Student: A tryptophan juts from a strand of our target, the small ribosomal subunit protein bS6 from Acidobacteriota, and a nanobody is modelled against it.

The target sequence is: MRLYDIVALVTPDLNDEDAQKVASEYRKILSDGGAEIVKDETWGRRRLAFPILRKREAYYHYFQVSAEPAAIAETERRMKLSDQVLRHLAVRADLELKRAAKSAVRQREKAAKRPPRPPAPMAPTVPPPSAEASAPAEKGEPS

The starting nanobody is: EVQLVESGGGLVQAGGSLRLSCVASGITLRSNILAWYRQPPGNERDWVATIIVSIPEYADSVKGRFTVSRDNAKNTLYLQMNSLEPEDTATYYCWDNDNEIWGQGTLVTVSS

The two are predicted to dock like this:
């Protein structure tokens, strides 16, 4: 058995309860295939960080499982056939988990809580075209 | 003061390689979803790559040539760009999807 990270992106056309039912279906498929669920996290409805069709959002669900490769392959095969799963992603996590566990203990001990600083200005919709322009005008260039 | 700062851009010959870095500062939380976008001159911003926890995804135009990775201990996102082509010329931005924050960008110019 090997450790895997799996992320499923579920269509935003569902409500929260139906999206959770989709995640529960795949949890059951994993368990029925002999997987041991290590983590099972709903990250909720979030903006997509890459384009999928015309969707701007998806429900993100994260599993970390200990499983045989065949169980992962079957789960991904089922997700690929589903109209409700926009994308499925899976990778081996065993080396990264070991490093993350050690790092997390040290990080929690060393992390100092700081009061929130004032927020940065809103992210620009257009990056600045010039480093020295004091006026953010988009002037026409003479030919 | 939460900021993303890209670095590693510059001028490179076609067929060359370049490694971009994006360092987050002022954030006490690790983001699960990080991405690279690029804006070619005179064009709209295009998605390049995303990493979700440890899982990378790539745009078709860069798949096989670019590699996204992260170092959580350094709170840094990387983009390794190999076999660069002139159409890869753009300002590259990192995006923190959890906090909805853009970096300031780093210019990559690929000459023929």
């Amino acid at each position: 058995m090997r450790l895997y990270d799996i992320v499923a992106l579920v269509t935003p056309d569902l409500n929260d309860e139906d999206a959770q039912k989709v995640a529960s279906e795949y949890r059951k498929i994993l368990s029925d295939g002999g997987a041991e669920i290590v983590k099972d996290e709903t990250w909720g409805r979030r903006r997509l960080a890459f384009p999928i069709l015309r969707k701007r959002e998806a429900y993100y669900h994260y599993f970390q499982v200990s499983a045989e490769p065949a169980a992962i392959a079957e789960t991904e095969r089922r997700m690929k056939l589903s109209d409700q799963v926009l994308r499925h992603l899976a990778v081996r996590a065993d080396l990264e988990l070991k490093r993350a566990a050690k790092s997390a203990v040290r990080q929690r001990e060393k992390a100092a809580k700081r009061p929130p600083r004032p927020p940065a200005p809103m992210a620009p919709t257009v990056p600045p075209p010039s480093a020295e322009a004091s006026a953010p005008a988009e002037k026409g260039e003479p030919s | 003061e939460v900021q993303l700062v890209e670095s590693g851009g510059g001028l490179v010959q076609a067929g060359g390689s370049l490694r971009l870095s994006c360092v987050a500062s002022g954030i006490t939380l690790r983001s699960n979803i990080l991405a690279w976008y690029r804006q070619p001159p005179g064009n709209e911003r295009d998605w390049v790559a995303t990493i979700i926890v440890s899982i990378p995804e790539y745009a078709d135009s860069v798949k096989g040539r670019f590699t996204v990775s992260r170092d959580n201990a350094k709170n840094t996102l990387y983009l390794q760009m190999n076999s660069l082509e002139p159409e890869d010329t753009a300002t590259y931005y990192c995006w923190d999807n959890d906090n909805e924050i853009w970096g300031q960008g780093t210019l990559v110019t690929v000459s023929s």

Tutor: That is the target's Trp43, flanked by hydrophobic and charged residues. Numbering runs sequentially along each chain, without an antibody scheme. All structures and binding outcomes here come from computation, not measurement.

Student: Give me a call on the binder replacements Asn32Met + Ser54Tyr + Pro56Trp: keep or cut?

Tutor: Cut; predicted binding worsens sharply. CDR1's Asn32 rests on the target's Trp43, while in CDR2, Ser54 hydrogen-bonds to the target's Asp5 and Pro56 has no steady partner. The variant finds no reliable pose. Added bulk may be responsible, but no single replacement can be blamed.

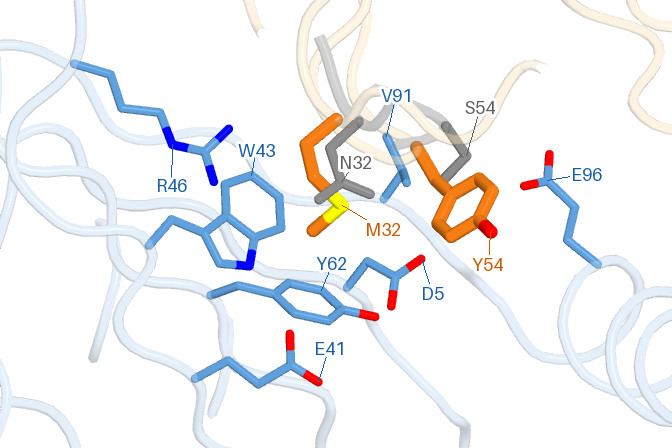
Ser54Tyr and Asn32Met near the target's Asp5, Trp43 and Tyr62, with old side chains gray, new ones orange and target residues blue. Here and below, any dashes link polar atoms that lie close in one sampled model; some don't hold up in repeat predictions, and the text doesn't count them.

Student: Would Ile52Trp bind better or worse than the working design?

Tutor: Far worse, by prediction. CDR2's Ile52 nestles among the target's Val7, Trp43 and Phe50. With tryptophan no convincing pose emerges, suggesting that this hydrophobic patch lacks room for the rings.

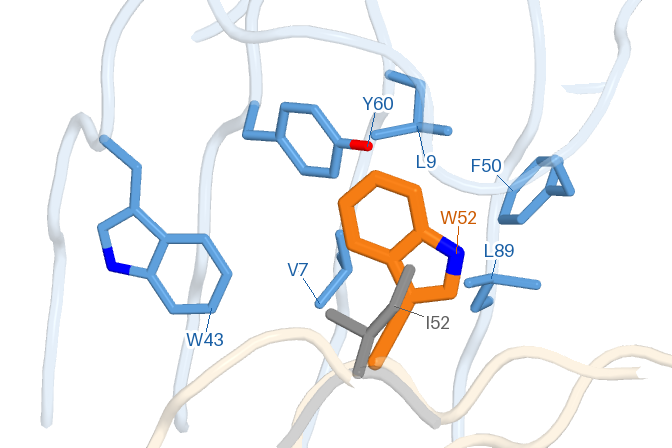
Ile52Trp beside the target's Val7, Trp43 and Phe50.

Student: How would Asn32Leu change the interaction?

Tutor: It is expected to weaken it greatly. Leucine might seem a natural partner for the target's Trp43, which Asn32 touches, yet the complex loses any dependable arrangement. The contacts don't explain why.

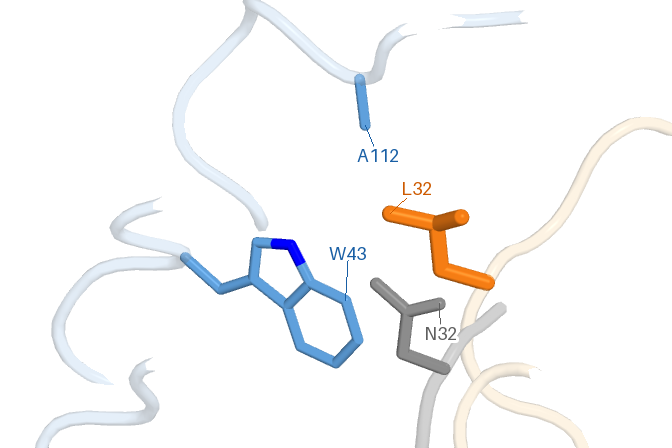
Asn32Leu with the target's Trp43 and Ala112.

Student: With Ile52Val + Ile55Arg + Asn97Asp, is the binder stronger or weaker?

Tutor: Much weaker in the model, with no settled pose. Besides shortening Ile52, this puts charge on CDR2's position 55, which lies against the target's Asp5, Val7, Leu89 and Val91. It also alters CDR3's Asn97, which hydrogen-bonds to the target's Arg47 backbone. Any of these could hurt.

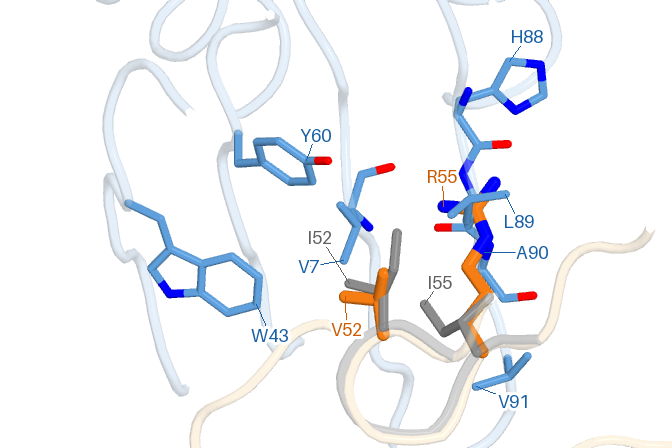
Ile52Val and Ile55Arg near the target's Val7, Trp43, Leu89 and Val91.

Student: Does Arg30Tyr + Asn32Lys + Asn97Gln gain or lose affinity?

Tutor: Neither; computed affinity holds, though in a different pose. CDR1's position 30 has no steady partner either way. Lys32 still touches the target's Trp43 but approaches its like-charged Arg46. Gln97 keeps the bond to the target's Arg47 backbone and loses contact with Ala49. We still work from the starting sequence.

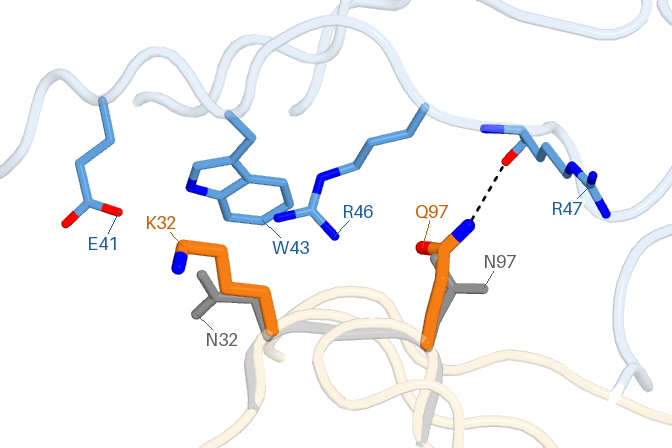
Asn97Gln and Asn32Lys near the target's Trp43, Arg46 and Arg47.

Student: Does Leu29Lys favour or disfavour binding?

Tutor: It favours predicted binding, and this becomes the working design. Neither side chain at this CDR1 position steadily touches the target. However, the pose shifts and the binder's Arg30 gains a salt bridge to the target's Glu41, so the benefit may be indirect.

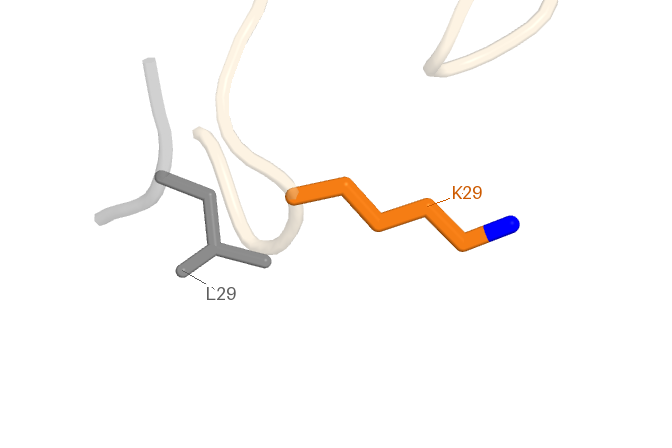
Leu29Lys, with no target residue close enough to be drawn.

Student: Keep or cut Pro56Thr?

Tutor: Keep; modelled binding improves, so Thr56 joins Lys29. Neither proline nor threonine holds onto the target. As the pose shifts, the binder's Ile55 picks up the target's Ile6, while Ile52 loses the target's Phe50. Removing proline may let CDR2 settle differently.

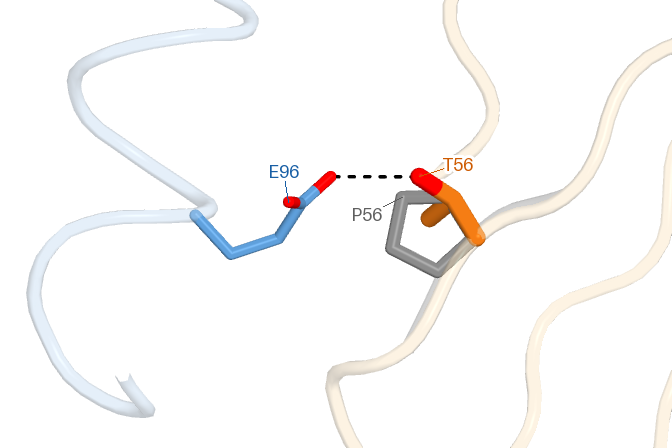
Pro56Thr near the target's Glu96.

Student: Would Ile33Phe bind better or worse?

Tutor: It is predicted to be far worse. CDR1's Ile33 sits against the target's Trp43 and Tyr60, and phenylalanine leaves no trustworthy pose. Aromatic neighbours can welcome another ring, but here there is probably too little space.

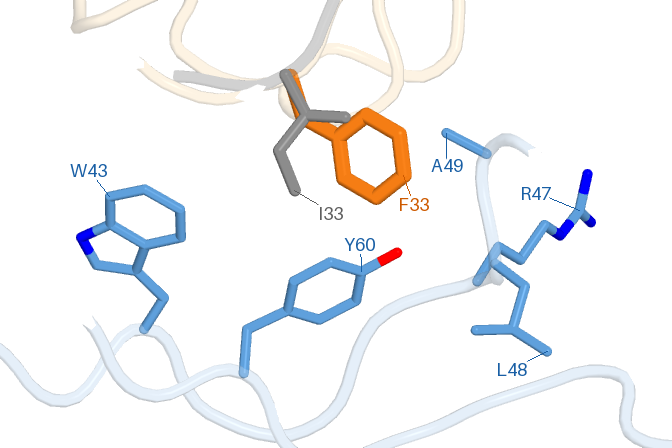
Ile33Phe beside the target's Trp43 and Tyr60.

Student: What would Ile52Val alone do to the interaction?

Tutor: Weaken it greatly, according to the prediction. The pose shifts, yet valine touches the target's Val7 and Trp43 just as isoleucine does. The partners don't explain so large a loss; perhaps the shorter side chain fills the space less snugly.

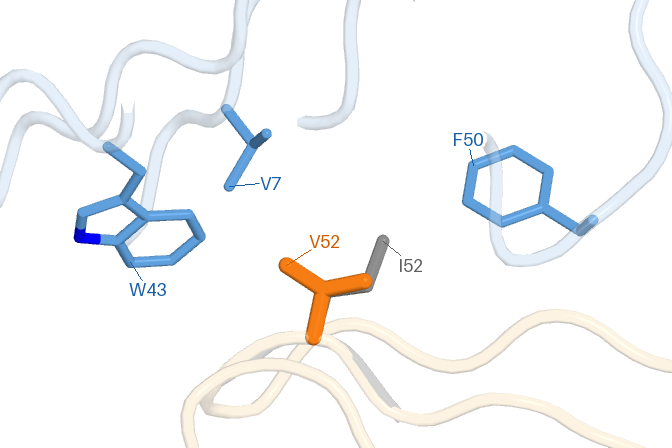
Ile52Val with the target's Val7, Trp43 and Phe50.

Student: Would you call the Trp95Asn design stronger or weaker?

Tutor: Neither; it is computed to be comparable, and Trp95 stays. This CDR3 tryptophan only grazes the target's Arg47, and asparagine has no lasting contact. In the shifted pose, the binder's Thr50 gains contact with the target's Ala49 as Asn97 loses it, and Ile55 leaves the target's Ile6. The large ring seems dispensable here.

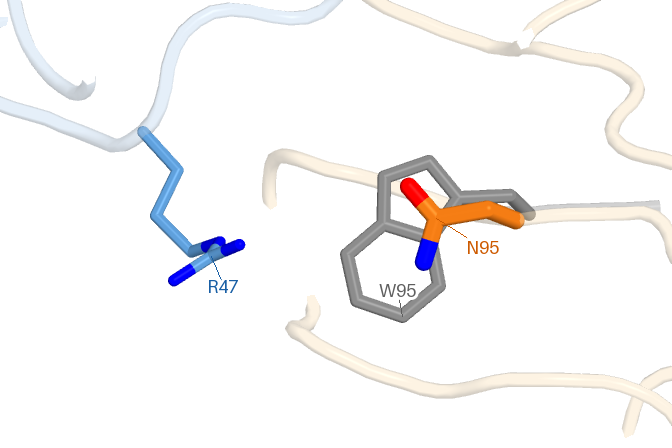
Trp95Asn near the target's Arg47.

Student: Explain whether Asn32Pro + Thr56Leu + Glu57Met gains or loses affinity.

Tutor: It gains predicted affinity, in a different pose, and all three enter the working design. Pro32 keeps contact with the target's Trp43, and position 56 still has no steady partner. CDR2's Glu57 pairs with the target's Arg87 and touches Leu89; methionine gives up that salt bridge and lies against both Phe50 and Leu89. Hydrophobic packing may outweigh the lost charge pair, but the credit belongs to the set.

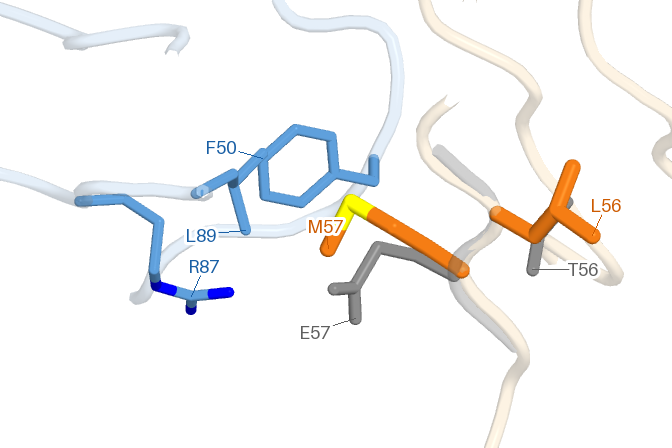
Glu57Met and Thr56Leu near the target's Phe50, Arg87 and Leu89.

Student: Comment on whether Pro32His favours binding or disfavours it.

Tutor: It does neither in the model, so Pro32 remains. The pose differs, but histidine also leans on the target's Trp43. Proline is apparently not essential for that contact.

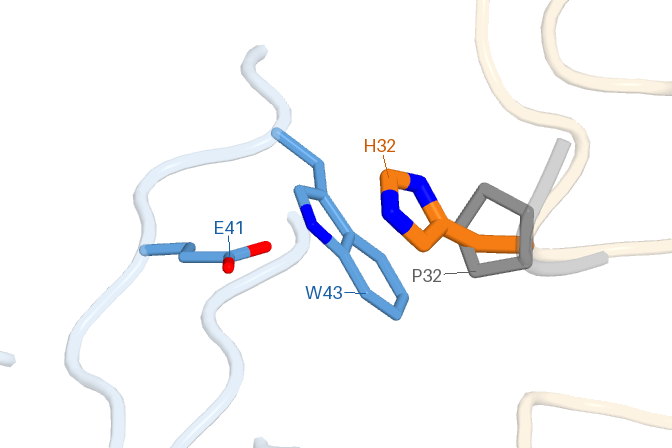
Pro32His beside the target's Glu41 and Trp43.

Student: What is your call on Ile52Leu?

Tutor: Cut; expected binding worsens. In the working design, Ile52 again reaches the target's Val7, Trp43 and Phe50. Leucine, in a different pose, keeps the first two and trades Phe50 for Tyr60. These side chains are the same size, so where they branch probably matters.

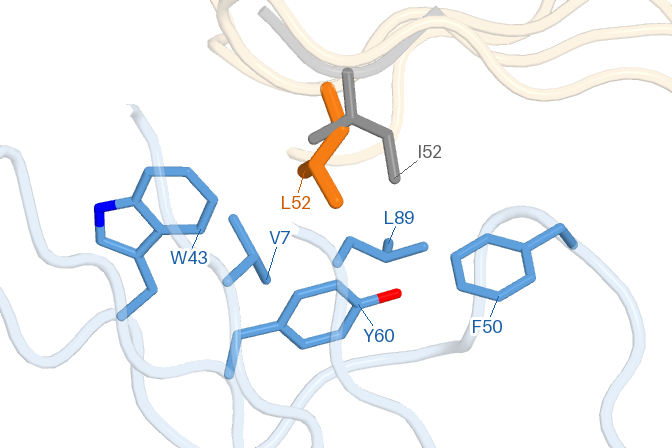
Ile52Leu among the target's Val7, Trp43, Phe50 and Tyr60.

Student: Is Pro32His + Ala35Leu + Val53Leu better or worse than the working design?

Tutor: Far worse by prediction, with no credible pose. CDR1's Ala35 just brushes the target's Ala49, and CDR2's Val53 fits against the target's Trp43 and Tyr62. Since His32 alone is tolerated, suspicion falls on crowding by one or both leucines.

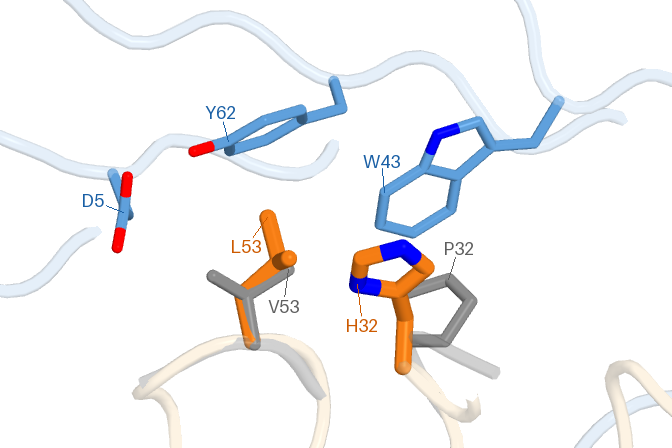
Val53Leu and Pro32His near the target's Asp5, Trp43 and Tyr62.

Student: How would Thr50Asp + Ile55Arg + Ile101Met affect the interaction?

Tutor: They would weaken the modelled interaction greatly, leaving the pose uncertain. CDR2's Thr50 hydrogen-bonds to the target's Ala49 backbone, Ile55 covers the target's Val7, Leu89 and Val91, and CDR3's Ile101 has no steady partner. Burying charges could be costly, though Ile55Arg never appears alone.

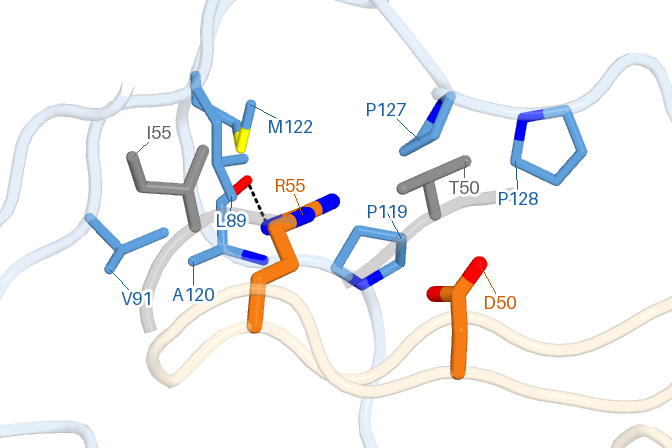
Ile55Arg and Thr50Asp with target residues including Leu89 and Val91.

Student: Which design is best overall?

Tutor: The one carrying Leu29Lys + Asn32Pro + Pro56Leu + Glu57Met. It is predicted to bind far better than the start, with moderate confidence in its interface.

Its sequence is: EVQLVESGGGLVQAGGSLRLSCVASGITKRSPILAWYRQPPGNERDWVATIIVSILMYADSVKGRFTVSRDNAKNTLYLQMNSLEPEDTATYYCWDNDNEIWGQGTLVTVSS

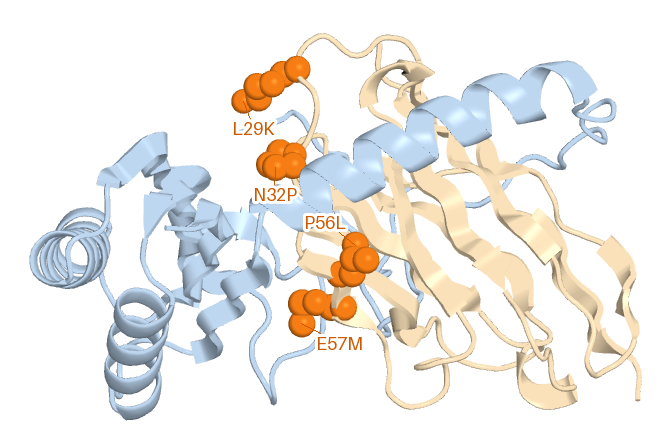
The final complex, with the target pale blue, the binder pale orange and side chains that differ from the start as orange spheres.

Student: So what does this target want from a binder?

Tutor: The predictions favour closely fitted hydrophobic side chains around the target's Trp43 and Val7. On the binder, that means Ile33, Val53 and especially Ile52, where larger, smaller and differently branched replacements all lose. Ile55 and Met57 extend that cover over the target's Leu89, Val91 and Phe50.

Polar contacts border this patch. The binder's framework Trp47 and its Thr50 hydrogen-bond to the target's Ala49 backbone, with Trp47 also resting on Phe50 and Pro51. The binder's Ser54 bonds to the target's Asp5, while Asn97 and Asp98 engage the target's Arg46, with Asn97 also holding the Arg47 backbone.

The predictions leave room for variation at binder positions 29, 56 and 95, and selectively at 32, which takes proline or histidine but fares badly with leucine in the starting design. They argue against big rings at 33 and 52 and, less firmly because those replacements come in groups, against extra bulk at 35, 53 or 54 and charge at 50 or 55.